Client: The target is a CENP-V/GFA domain-containing protein from Roseobacteraceae.

Target sequence: MALDVSGKCMCGAVSYSASVAEPELGACHCSMCRRWSGGVYLGVAIKPDAIRFEGNDNIQVFKSSPWAERAFCKTCGSNLYYRVTAPGEHHGIYHIGAGTMDDQKGLTLSQQLFIDQKPSGYSFAETTTDLTQAQVEALFGGAAET

Starting minibinder: GLSGLSEDEKVDAFMEAMESIMENEMRRAAEQGGPSEEAMRRLMRKMFSAMRNARETMPEMFMRFMKRLMQ

Computed backbone of the complex, before any changes:
Amino acid sequence: MALDVSGKCMCGAVSYSASVAEPELGACHCSMCRRWSGGVYLGVAIKPDAIRFEGNDNIQVFKSSPWAERAFCKTCGSNLYYRVTAPGEHHGIYHIGAGTMDDQKGLTLSQQLFIDQKPSGYSFAETTTDLTQAQVEALFGGAAET
Amino acid sequence: GLSGLSEDEKVDAFMEAMESIMENEMRRAAEQGGPSEEAMRRLMRKMFSAMRNARETMPEMFMRFMKRLMQ
Repeated sequence: MALDVSGKCMCGAVSYSASVAEPELGACHCSMCRRWSGGVYLGVAIKPDAIRFEGNDNIQVFKSSPWAERAFCKTCGSNLYYRVTAPGEHHGIYHIGAGTMDDQKGLTLSQQLFIDQKPSGYSFAETTTDLTQAQVEALFGGAAET
Repeated sequence: GLSGLSEDEKVDAFMEAMESIMENEMRRAAEQGGPSEEAMRRLMRKMFSAMRNARETMPEMFMRFMKRLMQ
């Protein structure tokens, strides 16, 4: 059910431990995630009370939109997460970059968000829930409306 | 946001998203030899969470969705 995980940035100055209630990977194809990560962003949703960071002074936060912030390590530049700041059911949820995790065993790619913004040059082999921008916004709240 | 969409179009998108979640969970269950209690609970959590969020953040769309559901 819940999966205990840990991870760190490339240089180790930031690390975390967390409990993942839903051990699923989500792929985000939106232009912000692609520009930020250099490709598709593969994230794991973690409730704010289920993650603990060490090395907070090395975490640089960038408010990337009115409804989300993105964080990276000041020292090595590793992207760490985006966090939902919009009100609603998802407020405060971290989307930890799966690539920062020490071990990804137990995680399954289950959904692709903003599939209508995905570049045509690649595809995932897994069968997933694929949601367009409109569907993502309707499902996850009106954050993008404001 | 959902700018440029009518309330009916927002309901359409919400219903399509819910259907896509259900279809994927049913497909995953079939690949694993049929629905388990865990798989059923996971699906119900996702559906309930989506409805709670819609009610909280898009109440006009949610009320119209509920009216369609009762027809």

All structures and binding outcomes here are computed rather than measured.

The first trial pairs the binder mutations A50P and E56Q. Is the result a better binder, a worse one, or equivalent?

Consultant: A better binder, by prediction, and it becomes the current lead. Both positions lie in helix 2. A50 only grazes target L139, whereas proline rests against it. E56 sits against target G88, near the like charge of target E89, while neutral glutamine just brushes both. Added nonpolar contact and reduced repulsion could each help, but neither mutation is tested alone. Binder M18 also gains contact with target L139.

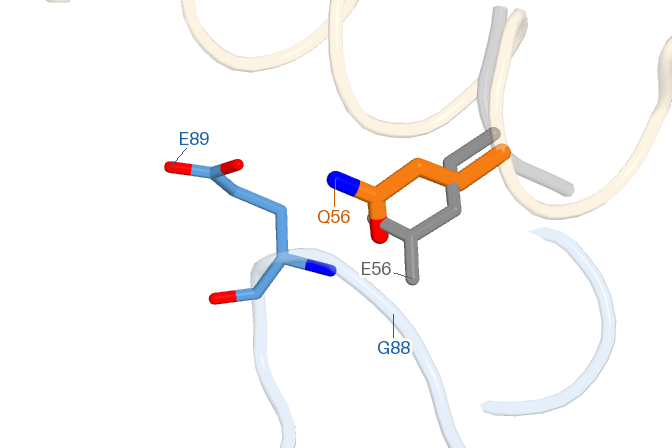
E56Q near target G88 and E89, with the old side chain gray, the new one orange and target residues blue. Only one of the repeated predictions is pictured each time, with dashes for its possible hydrogen bonds; a bond that most other predictions lack is treated as absent in the text.

Client: Pick the word for binding with R42Y and R45Y: stronger or weaker?

Consultant: Weaker, by a large predicted margin. In helix 2, R42 skims target E22 and E24, and R45 forms a salt bridge with E22. The tyrosines hydrogen-bond to E24 and E22 respectively, but carry no charge. Removing both positive charges beside these glutamates may be what costs so much.

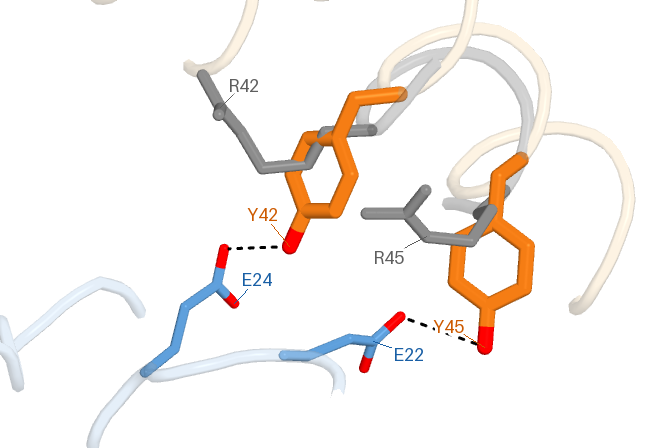
R42Y and R45Y beside target E22 and E24.

Client: How does predicted affinity change with A13V?

Consultant: Predicted affinity rises, and V13 joins the current lead. Both side chains reach from helix 1 to A134 and Q135 on the target's helix, and the larger valine plausibly fills that space better. Other contacts shift too: binder L2 gains target A138, binder N53 gains target F140, and binder M58 loses target A138 and G141.

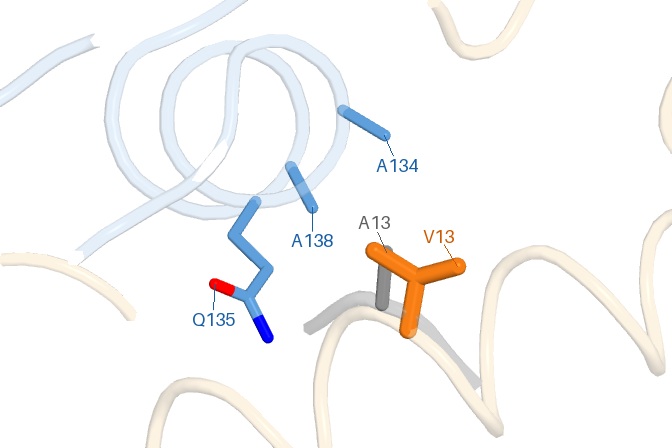
A13V with target A134, Q135 and A138.

Client: Is T57Q likely to strengthen binding?

Consultant: No, it is predicted to be neutral, so T57 stays. This helix 2 threonine lightly touches target P87 and G141, and glutamine is just as loosely engaged with target P87 and G88. The position appears peripheral.

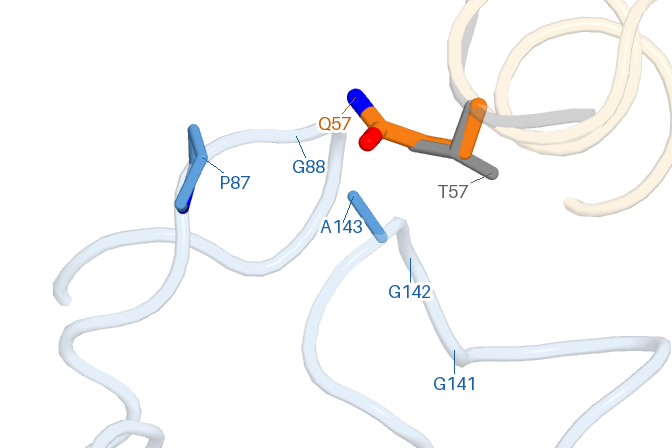
T57Q near target P87, G88 and G141.

Client: Evaluate N53T: better, worse or equivalent?

Consultant: Equivalent in the predictions, and it is not carried forward. N53, in helix 2, hydrogen-bonds to the backbone of target E89, L139 and F140. Threonine gives up those bonds but stays against F140. Binder S49 also gains a hydrogen bond to target E89, one of the new contacts that may compensate.

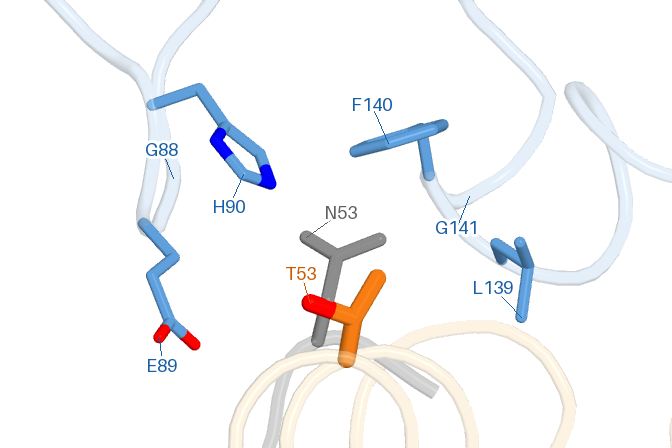
N53T among target E89, L139 and F140.

Client: With F14P and R45W together, is binding stronger or weaker?

Consultant: Far weaker, as modelled. In the current lead, F14 in helix 1 lies against target A138 and L139, and R45 pairs with target E22. The variant cannot be placed reliably on the target, so its contacts are unknown. Proline removes an aromatic ring and may distort the helix, while tryptophan replaces a charge with bulk. This trial cannot separate their effects.

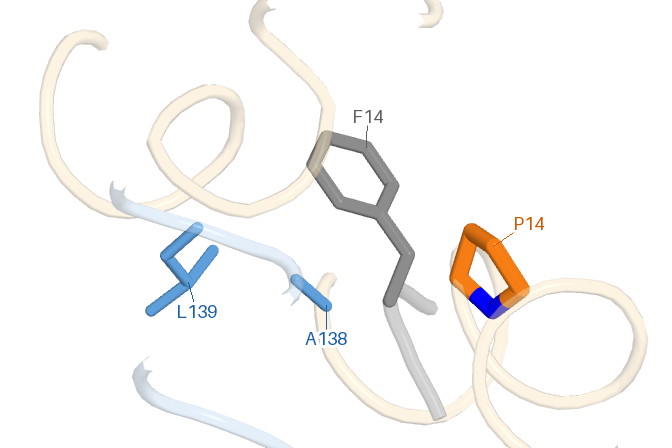
F14P by target A138 and L139, with the variant laid onto the earlier design's pose.

Client: Describe the change in predicted affinity from L2D.

Consultant: Predicted affinity falls. L2, in the binder's N-terminal loop, nestles against target A134, E137 and A138, with a backbone hydrogen bond to E137. Aspartate holds no stable contact. A short, negative side chain probably suits neither the alanines nor the nearby glutamate.

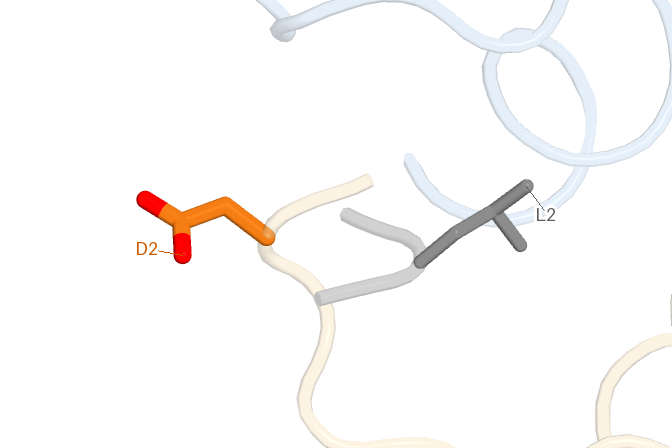
L2D, with the old binder laid onto the new pose and no target residue close enough to draw.

Client: Is R42K likely to tighten binding?

Consultant: No, the prediction is about the same, and R42 remains. Lysine turns a glancing contact into a salt bridge with target E24, while binder N24 loses its hydrogen bond to target T129 amid other shifts. Keeping the positive charge seems harmless, but a new salt bridge need not bring a net gain.

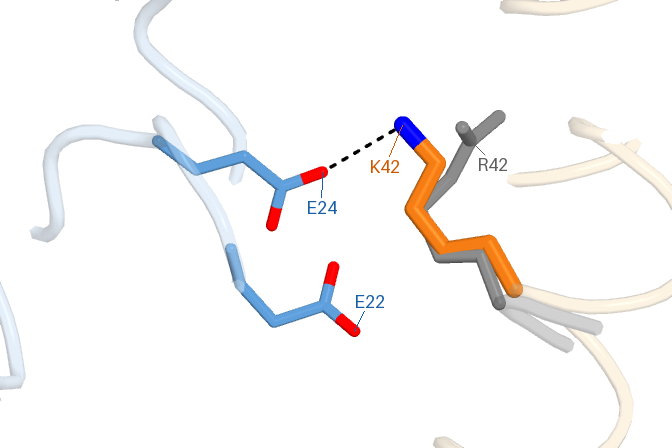
R42K beside target E22 and E24.

Client: Does K46T make a better, worse or equivalent binder?

Consultant: A far worse one, by prediction. K46, in helix 2, forms a salt bridge with target E24, and threonine makes no lasting contact. It lacks both lysine's reach and its charge, which suggests that this pairing is an important anchor.

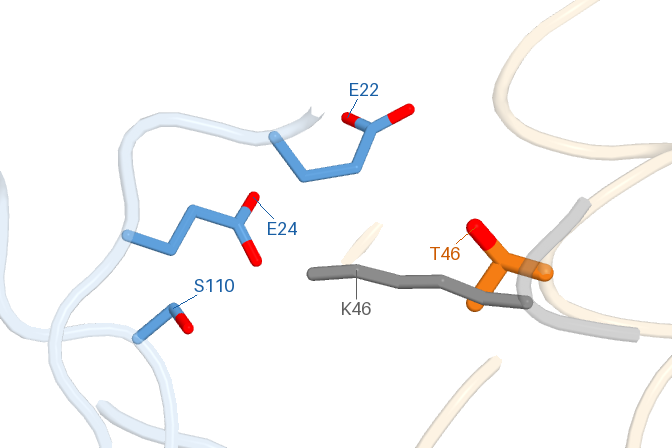
K46T with target E22, E24 and S110.

Client: Which word fits binding with E38Q, stronger or weaker?

Consultant: Neither; predicted binding is about equal, so E38 is retained. Glutamate and glutamine at this helix 2 position both merely graze target M1, so the charge seems to matter little.

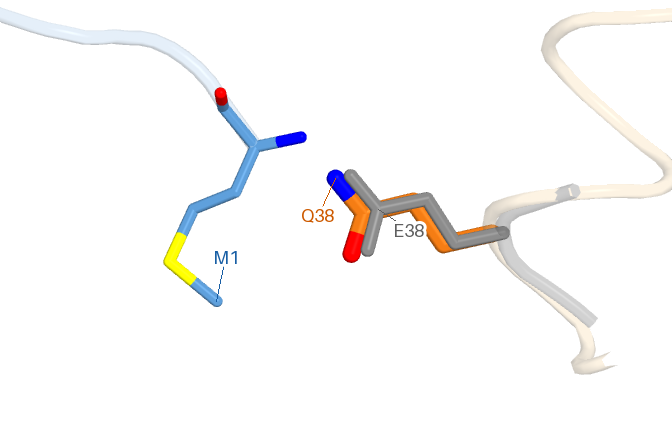
E38Q near target M1.

Client: What happens to predicted affinity with S20K?

Consultant: Predicted affinity rises, and K20 enters the current lead. S20, in helix 1, scarcely reaches target T129 and D130. Lysine hydrogen-bonds to the backbone of target D130 and to target Q135, and also lies along Q135. Its length apparently spans a gap that serine cannot.

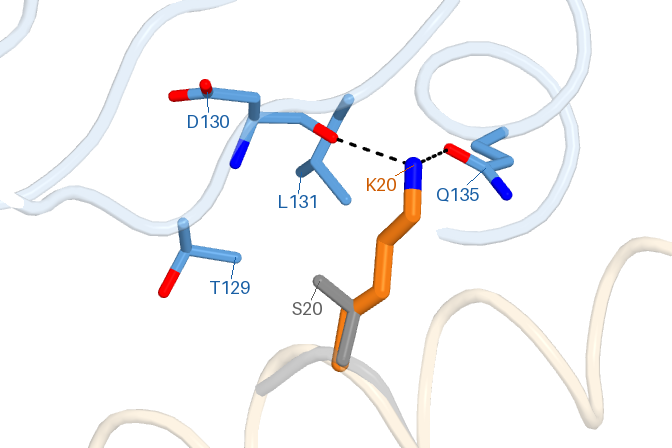
S20K with target T129, D130, L131 and Q135.

Client: Would R45H be expected to strengthen binding?

Consultant: No, it is modelled as neutral, and R45 stays. Histidine remains against target E22 without the salt bridge, so that bridge looks dispensable by itself. Its loss alone is therefore unlikely to explain the paired trials involving R45Y and R45W.

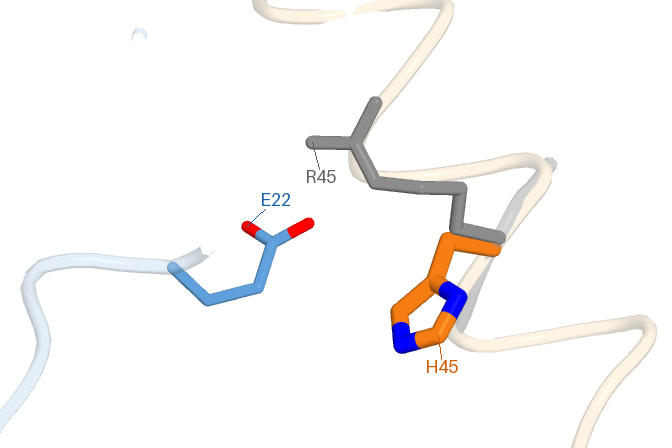
R45H beside target E22.

Client: How does L2S rate: better, worse or equivalent?

Consultant: Worse, according to the predictions. Serine keeps the backbone hydrogen bond to target E137 and bonds to it through its side chain too, but loses leucine's snug fit against target A134, E137 and A138. Together with L2D, this suggests that the position needs nonpolar bulk.

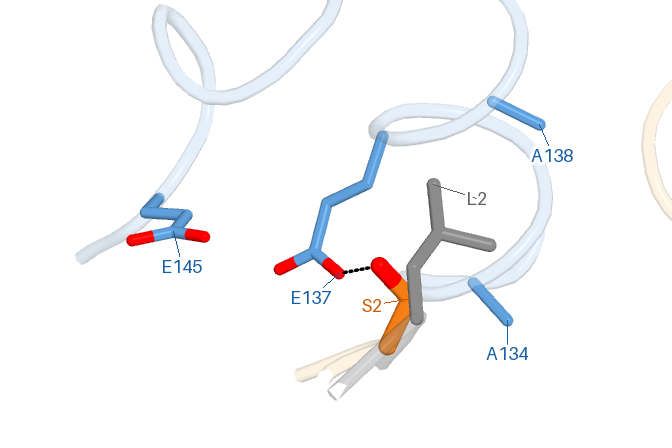
L2S near target A134, E137 and A138.

Client: Is binding stronger or weaker with N53K?

Consultant: Much weaker, as computed. In the current lead, N53 bonds to the backbone of target E89 and L139 and sits against E89 and F140. Lysine finds no steady partner, and binder R27 loses its hydrogen bond to target T127. Since threonine is tolerated without the backbone bonds, the likelier problem is fitting a long, charged side chain here.

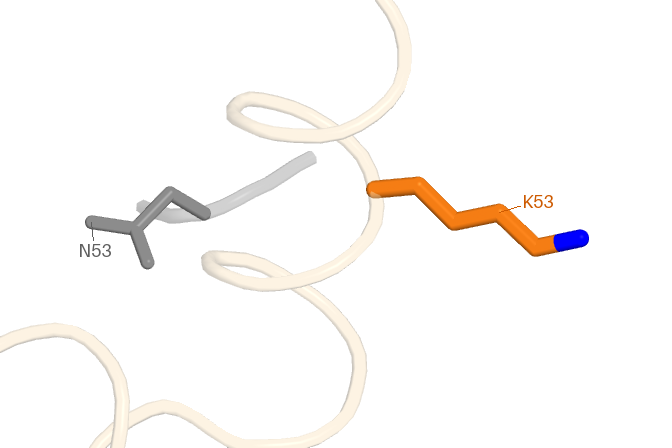
N53K, with the old binder laid onto the new pose and no target residue near enough to show.

Client: Describe what M18G does to predicted affinity.

Consultant: Predicted affinity falls. M18, in helix 1, leans on target L139, and glycine has no side chain to take over. The lost hydrophobic contact is a likely cause, and glycine may also loosen the helix.

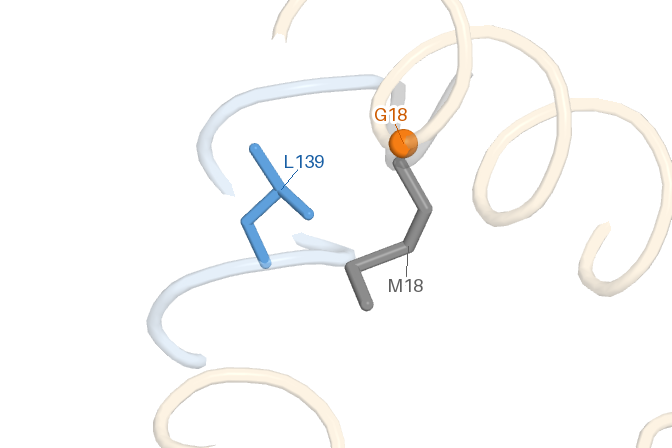
M18G beside target L139.

Client: Is S49E likely to improve binding?

Consultant: No, the predicted effect is neutral, so S49 remains. This helix 2 serine brushes target E89 and H90. Glutamate makes fuller contact with E89 but brings like charges together, while binder Q56 gains a hydrogen bond to E89. These effects may cancel.

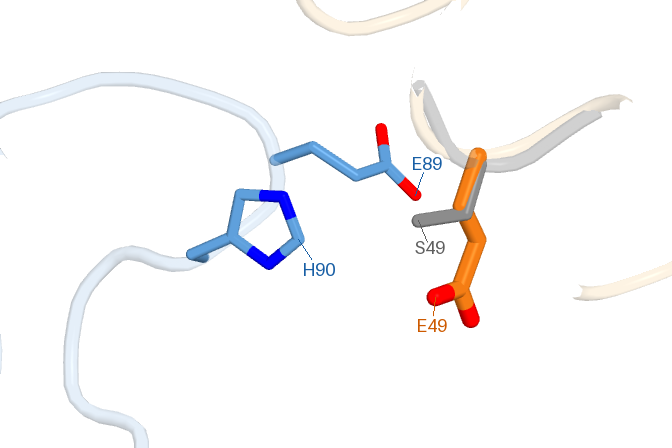
S49E near target E89 and H90.

Client: Evaluate G1H: better binder, worse binder or equivalent?

Consultant: Equivalent, by prediction, and G1 is kept. At the binder's N-terminus, glycine skims target Q133, A134 and E137. Histidine adds a hydrogen bond to Q133, but such a bond may be worth little at a flexible chain end.

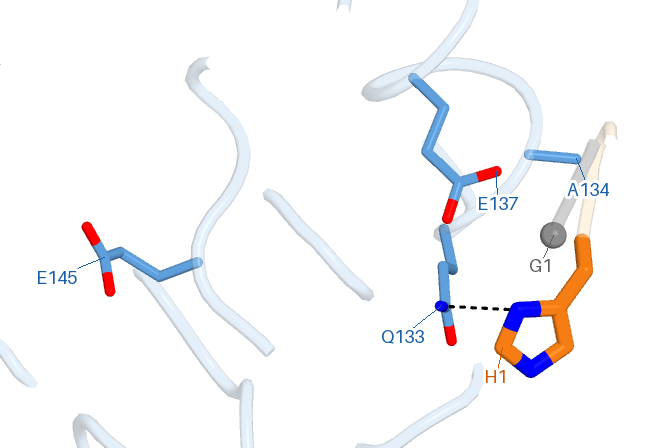
G1H with target Q133, A134 and E137.

Client: Which design is best overall?

Consultant: The one carrying A13V, S20K, A50P and E56Q. It is predicted to bind far better than the starting design, with a confidently modelled interface.

Final sequence: GLSGLSEDEKVDVFMEAMEKIMENEMRRAAEQGGPSEEAMRRLMRKMFSPMRNARQTMPEMFMRFMKRLMQ

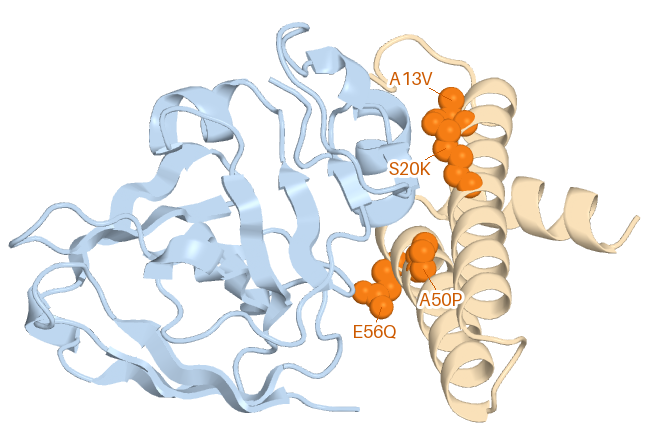
The whole final complex, with the target pale blue, the binder pale orange and side chains that differ from the start as orange spheres.

Client: What does this target want from a binder?

Consultant: The predictions favor nonpolar cover for the target helix from A134 to L139. Binder L2 and V13 meet its A134 end, while binder F14, A17, M18, I21 and P50 surround target L139. Valine is preferred to alanine at position 13, and a long hydrogen-bond donor, lysine, suits position 20, reaching target D130 and Q135.

They also favor positive charge facing target E22 and E24, most clearly binder K46. Binder R28 pairs with target E24 as well, and binder R52 with target E89, though neither is tested by mutation. Position 53 suits a compact polar residue, asparagine or threonine. Binder positions 1, 38, 42, 45, 49 and 57 each tolerate the single mutation tried, without gain.

The predictions disfavor small polar or acidic residues at position 2, glycine at 18, a short uncharged residue at 46 and lysine at 53. They also weigh heavily against R42Y combined with R45Y, and F14P combined with R45W.